# Side-chain replacements in a minibinder against UPF0102 protein Deipe_0630

The target is UPF0102 protein Deipe_0630 from Deinococcales.

Target sequence: MKGADAEERTLAYLTGQGHQLLARNYRIRGGEIDLITRQGEVIVFVEVKHRTRVSYGSPLEGVSVRKILRLRRTALFYLLRTFGTDQLPCRFDVVAIAGPVCGGTLEHVENAF

Starting binder sequence: NLKKELKKAEKDLKKFLKEDPKLKKKFKEYVKDIEKLSAKEIRKLIKELDKLEKKFKEPDKDLITAIARLEVVEDILKKQ

Here is the predicted structure of the unmutated complex.
Amino acid sequence: MKGADAEERTLAYLTGQGHQLLARNYRIRGGEIDLITRQGEVIVFVEVKHRTRVSYGSPLEGVSVRKILRLRRTALFYLLRTFGTDQLPCRFDVVAIAGPVCGGTLEHVENAF
Amino acid sequence: NLKKELKKAEKDLKKFLKEDPKLKKKFKEYVKDIEKLSAKEIRKLIKELDKLEKKFKEPDKDLITAIARLEVVEDILKKQ
């Protein structure tokens, strides 16, 4: 429930920021990307984080170098499989929601990694 | 596109393996005829490379990129 609700709120937020949804819960054996969108010409790979308790820590807390590279691996798979090329402009964003899904704080970090 | 992606994966793997003779020997049969591997053999290669990647303290970009390309090839071959 919490993951799906946080993703829905994040998608609504991103849509208001001019993103178009390309895929959600995109999975391969070695990884998963929560949301894939397009904002203008840029393909945006979005990691959604939800904490049920309010936290003052960075939205990027707990994102290891290994997790970043696995997200990049999954994004590379998506680009190659979907568009036949890995030469498209793209970025990785993090959206963090702290507290209740509807009333909690939303923080959007563009180009997080 | 299959041959192109396999050649890129082979190049990255050979670059990664060059520094370690033990690993070069271990993966020799996969890399020698990578273009002739079946989907099942590519899946086995991916599993072995995943194990290796997890053992490294510092993740290797060439290895991770090669794995991603092999996953694309496996996916295409499974759907033929």
């Amino acid at each position: 429930m919490k993951g799906a609700d946080a993703e829905e709120r994040t998608l609504a937020y991103l849509t208001g920021q001019g993103h178009q949804l390309l895929a959600r819960n995109y999975r391969i054996r070695g990884g998963e990307i929560d949301l894939i969108t397009r904002q203008g010409e840029v393909i945006v790979f979005v990691e959604v984080k939800h904490r049920t308790r309010v936290s003052y820590g960075s939205p990027l807390e707990g994102v290891s170098v290994r997790k970043i590279l696995r997200l990049r691996r999954t994004a590379l798979f998506y680009l190659l499989r979907t568009f036949g090329t890995d030469q498209l402009p793209c970025r990785f964003d993090v959206v963090a929601i702290a507290g209740p899904v509807c009333g909690g704080t939303l923080e959007h970090v563009e180009n997080a990694f | 596109n299959l041959k192109k992606e396999l050649k890129k994966a082979e190049k990255d793997l050979k670059k990664f393996l060059k520094e370690d003779p033990k690993l070069k020997k271990k993966f020799k049969e996969y890399v020698k005829d990578i273009e002739k591997l079946s989907a099942k053999e590519i899946r086995k290669l991916i599993k072995e490379l995943d194990k290796l990647e997890k053992k490294f303290k510092e993740p290797d970009k060439d290895l991770i990129t090669a794995i991603a390309r092999l996953e694309v090839v496996e996916d295409i071959l499974k759907k033929q």

Structures and outcomes alike are computed rather than measured, with each effect drawn from a comparison of predicted interfaces.

## Binder helices 3 and 4 along the target helix

The first variant carries E71D in binder helix 4, where E71 forms salt bridges with target R29 and R73 and rests against target F77. The replacement is predicted to be roughly neutral for affinity, and the starting design remains the baseline. D71 keeps R73 and F77 but loses R29, suggesting that a shorter acid suffices and that the link from here to R29 adds little.

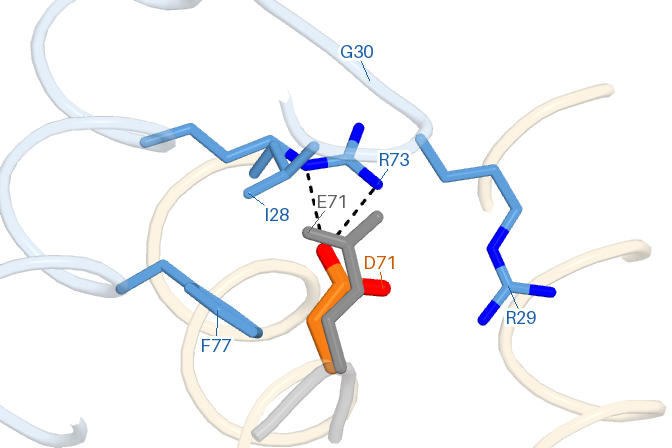
E71D is shown with target I28, R29, G30, R73 and F77, with the old side chain in gray, the new one in orange and target residues in blue. Throughout, dashed lines are the polar contacts of just the one model drawn; the description keeps to bonds found in a majority of the models.

E71R reverses the charge facing target R29 and R73, while K79E replaces a binder lysine lying near the like-charged target R81. With both in place, the baseline is expected to be the better binder. The variant cannot be placed reliably on the target. An arginine at position 71 may repel the arginines that the glutamate attracted, although its effect cannot be separated from that of K79E.

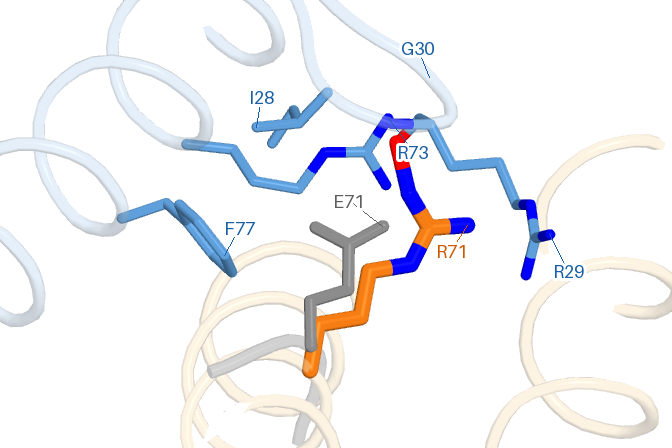
E71R is shown with target I28, R29, G30, R73 and F77.

The next variant combines D50F and I64T. Binder D50, in helix 3, pairs with target R73, and I64, in helix 4, lies against target L69 and R73. Against the baseline, the computed outcome is negative for binding. F50 touches R73 without balancing its charge, and T64 keeps the neighbors of the isoleucine. Binder E53 switches its salt bridges from target R66 and R70 to R73, while binder E71 loses its bridge to R73. The disturbed charge network, the smaller and more polar threonine, or both could be responsible.

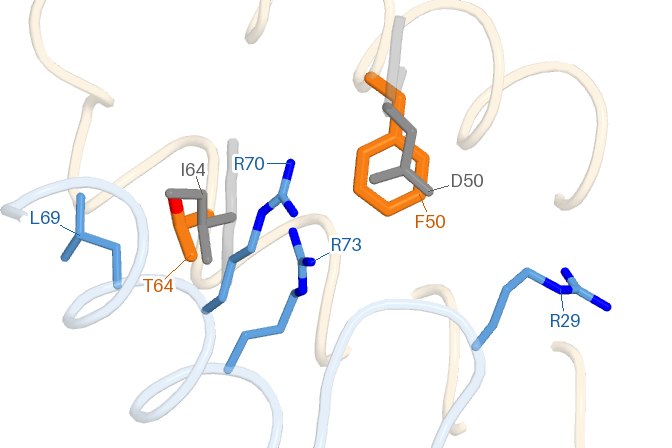
I64T and D50F are shown with target R29, L69, R70 and R73.

R69Y and D75E both fall in helix 4. Binder R69 forms a salt bridge with D86 in a target loop, and D75 contacts target F77 while pairing with target R81. With these replacements, predicted affinity drops sharply. No dependable binding arrangement emerges, so the new contacts are unknown. Tyrosine lacks the charge that complements D86, and glutamate may carry its carboxylate too far for R81, but neither effect is isolated.

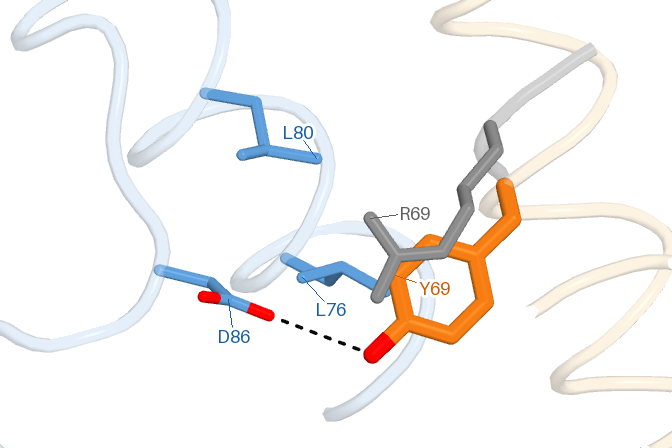
R69Y is shown with target L76, L80 and D86.

## Binder helix 4 from target L69 to D86

Two changes are made to the binder, K61E and I67L. K61 has no consistent target partner, and I67 lies against target R73. The outcome for predicted binding is an improvement, and the variant becomes the baseline. E61 now contacts target L69, while L67 stays on R73. Exchanging a base for an acid plausibly suits this arginine-rich surface, and leucine may fit the aliphatic stem of R73 better, but the gain can be assigned only to the pair.

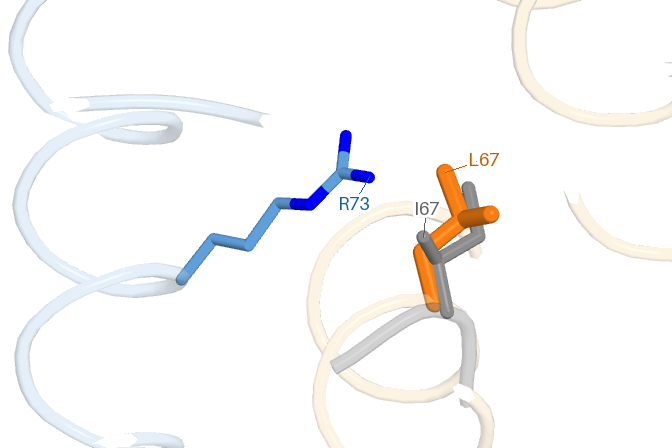
I67L is shown with target R73.

R69K replaces the binder arginine that, in this baseline, both rests on target L76 and pairs with target D86. The replacement reduces modelled affinity and is not retained. K69 makes neither contact and only grazes target L80, and binder I76 loses contact with target R81. Positive charge alone appears insufficient here, probably because the position needs the reach and broad guanidinium group of arginine.

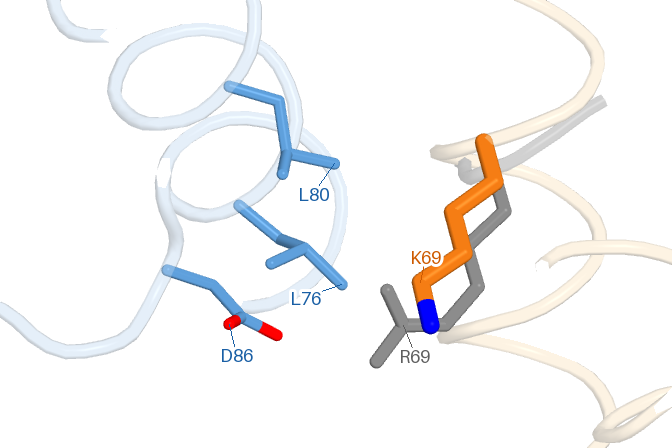
R69K is shown with target L76, L80 and D86.

T65D alters a helix 4 threonine that makes only marginal contact with target L76. With this replacement, the baseline is predicted to be outperformed, and D65 is carried forward. The aspartate forms a salt bridge with target R72, and binder E61 now pairs with R72 as well. The likely benefit is that a nearly idle position engages a target charge that previously had no acidic partner on the binder.

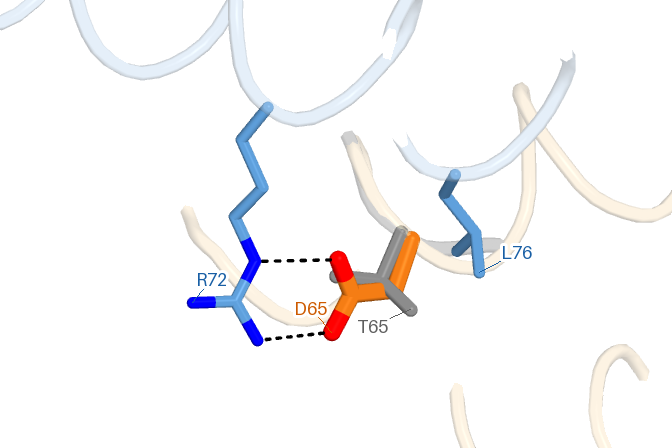
T65D is shown with target R72 and L76.

D65N exchanges this partner of target R72 for an amide of almost the same size. Relative to the baseline, the computed effect on binding is unfavorable, so D65 stays. N65 rests on target L76 and forms no salt bridge. Elsewhere, binder E53 loses its backbone hydrogen bond with target R66, binder I76 leaves target R81, and binder K78 approaches the like-charged target R29. Because shape is largely preserved, the result suggests that the charge of D65 matters.

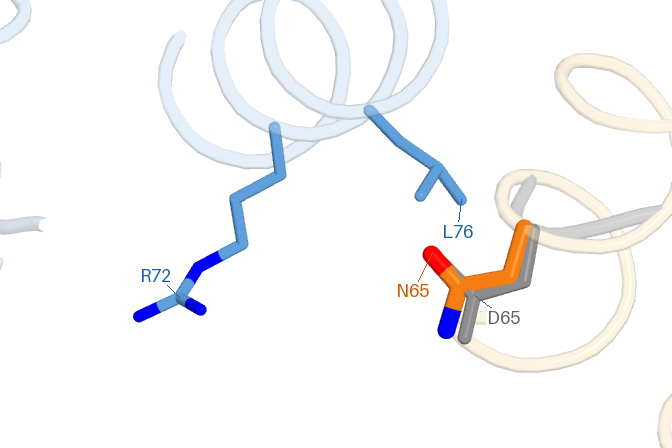
D65N is shown with target R72 and L76.

## Around target L76, F77 and L80

N1M changes the binder's N-terminal residue, which has no persistent contact with the target. Affinity is expected to stay about where it is, and the baseline is unchanged. M1 reaches target L80 and the loop residue G84. Chain ends are often mobile, which may explain why the added contact brings no clear benefit in this variant.

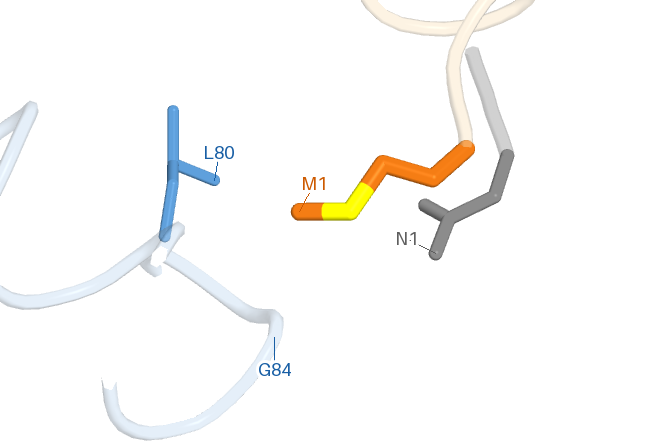
N1M is shown with target L80 and G84.

The binder next receives V72E and D75E. V72 sits against target F77, L80 and R81, and D75, one helical turn away, touches F77 and pairs with R81. The outcome for predicted binding is a steep decline. The variant has no well-defined placement on the target. A carboxylate at position 72 would be poorly accommodated beside nonpolar F77 and L80, although D75E also appears in the earlier steep loss with R69Y and could contribute to both.

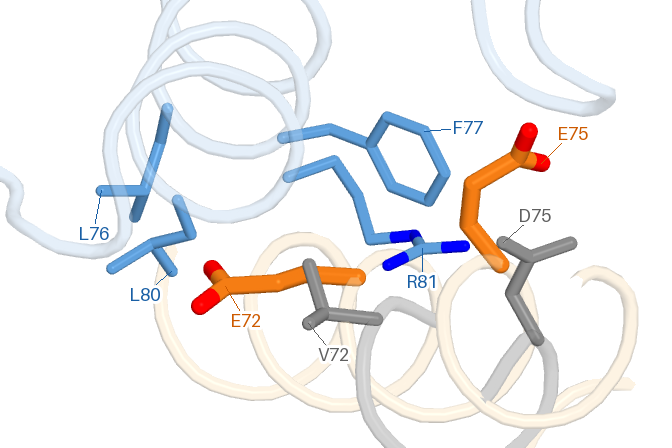
V72E and D75E, overlaid on the earlier design's pose, are shown with target L76, F77, L80 and R81.

L67A shortens the binder leucine lying on target R73, and the accompanying R69M removes the arginine that contacts target L76 and D86. Together, the replacements greatly reduce predicted affinity. The modelled complex is too uncertain for contacts to be assigned. Alanine probably gives up packing against R73, and methionine cannot form a salt bridge with D86. Their shares are unresolved, but the result agrees with the sensitivity of position 69 seen with lysine.

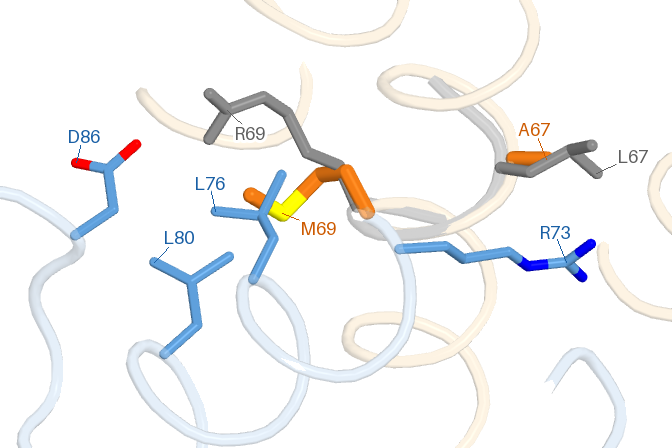
R69M and L67A, overlaid on the earlier design's pose, are shown with target R73, L76, L80 and D86.

F56Y is combined with D65E. F56, in a binder loop, makes a backbone hydrogen bond with target R66, and D65 pairs with target R72. If both replacements are made, the baseline remains the better predicted binder. Y56 preserves the hydrogen bond. E65, however, lies on target L76 near the like-charged target D86, and neither it nor binder E61 pairs with R72. The extra methylene seems to misplace the charge, though a contribution from F56Y cannot be excluded.

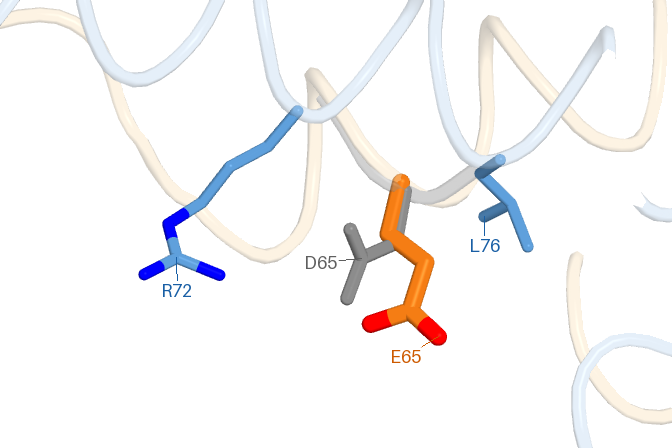
D65E is shown with target R72 and L76.

D75Y, made alone, replaces the binder aspartate that touches target F77 and pairs with target R81. Compared with the baseline, the computed outcome is strongly negative for binding. No trustworthy bound structure is obtained. Tyrosine removes the charge that complements R81 and adds a bulky ring beside F77, so lost attraction, crowding or both may explain the result.

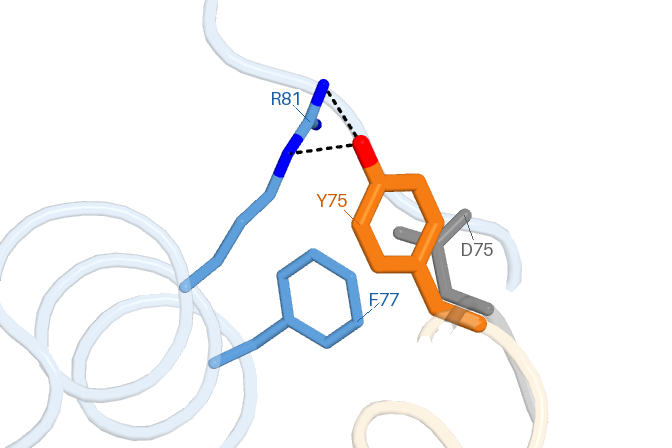
D75Y is shown with target F77 and R81.

## Around target R73

N1M and E71D are now introduced together. In the current baseline, binder N1 has no stable partner, and E71 pairs with target R73 and touches target F77. With both replacements, affinity is predicted to increase, and the variant becomes the baseline. M1 contacts target G84, and D71 keeps R73 and F77. Binder E74 gains a salt bridge with target R29, although binder K78 also moves near that arginine and binder E61 loses its bridge to target R72.

Each replacement is about neutral alone, N1M on the same baseline and E71D on the starting design. The benefit may therefore depend on their combination, or on E71D acting alongside the replacements retained earlier. The mixed contact changes do not settle the question.

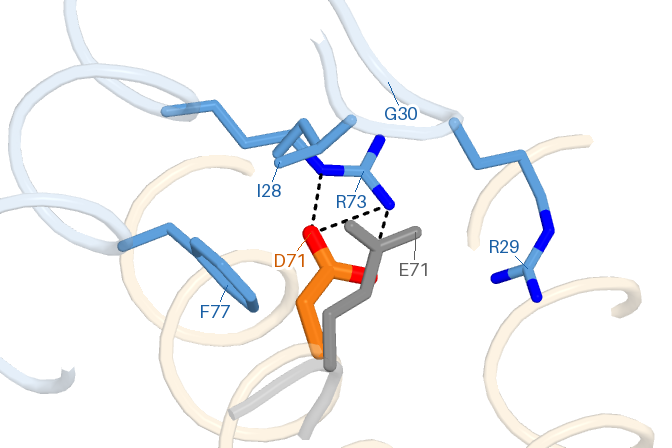
E71D is shown with target I28, R29, G30, R73 and F77.

Another variant introduces K54R in helix 3 and I64L in helix 4. Binder K54 only brushes target R66, whereas I64 lies against target L69 and R73. The outcome for modelled binding is a large decline. R54 has no consistent partner, and L64 keeps L69 but loses R73, while binder E61 regains its bridge to target R72. The branching of isoleucine may be better suited to covering both L69 and R73, but the contact changes are modest for so large an effect, and K54R may share responsibility.

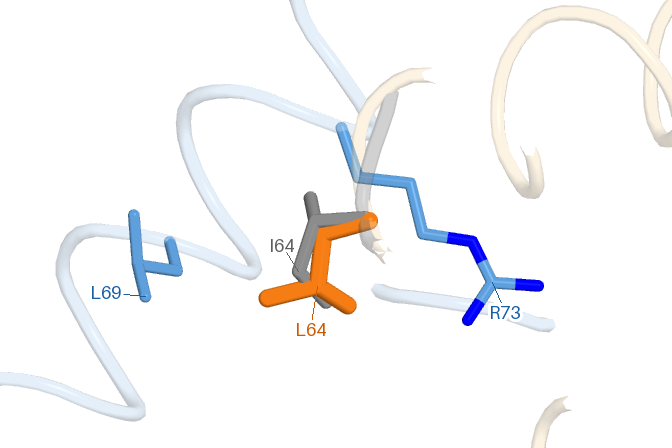
I64L is shown with target L69 and R73.

D65K reverses the binder charge paired with target R72, and L67F enlarges the side chain resting on target R73. These replacements lower predicted affinity and are not retained. K65 lies on target L76 without a salt bridge, and F67 stays on R73. Binder I64 gains contact with R72, while binder M1 and P59 lose target G84 and R66, respectively. Loss of the R72 salt bridge is a plausible cause, as in the variants with N65 and E65, although the effect of F67 is not isolated.

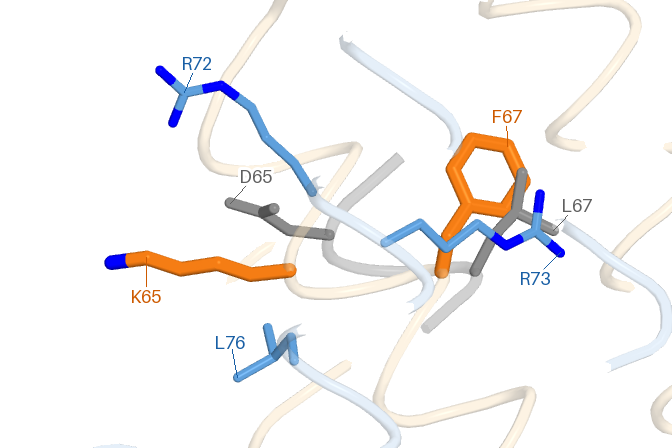
D65K and L67F are shown with target R72, R73 and L76.

## The interface as a whole

The best design overall carries N1M, K61E, T65D, I67L and E71D. It is predicted to bind far better than the starting design, and its interface is modelled with confidence.

Final binder sequence: MLKKELKKAEKDLKKFLKEDPKLKKKFKEYVKDIEKLSAKEIRKLIKELDKLEKKFKEPDEDLIDALARLDVVEDILKKQ

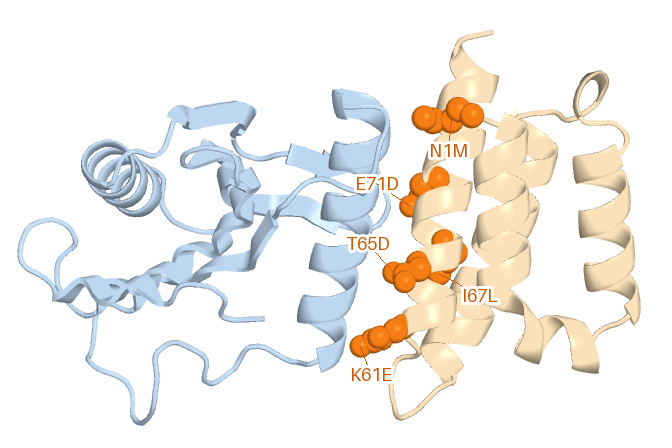
The whole final complex is shown with the target in pale blue, the binder in pale orange and the side chains that differ from the start as orange spheres.

The predictions favor a binder whose helix 4 presents acids to the target's arginines and nonpolar side chains to the hydrophobic residues between them. Aspartate is favored at binder position 65, facing target R72, and at position 75, facing target F77 and R81. Binder D50 and D71 pair with target R73, with glutamate also tolerated at 71, and binder E53 and E74 meet target R66 and R29. Binder position 69 is the exception to the acidic pattern, favoring arginine, even over lysine, opposite target D86.

The favored nonpolar face consists of binder P59, I64, L67, A68 and V72, which cover target V65, L69, L76, F77 and L80 and lie along R73. Support for I64, L67 and V72 comes from paired replacements, and P59 and A68 are untested. Binder E61 and M1 likewise appear in improved designs only as members of pairs.

The predictions disfavor neutralizing or lengthening binder D65, placing a bulky aromatic residue at 75 and replacing R69. With less certainty, they also disfavor positive charge at 65 or 71, loss of the acid at 50, an acid at 72 and a change of shape at 64. Even replacements that preserve charge can weaken predicted binding, so the length and shape of each side chain need to suit its site as well.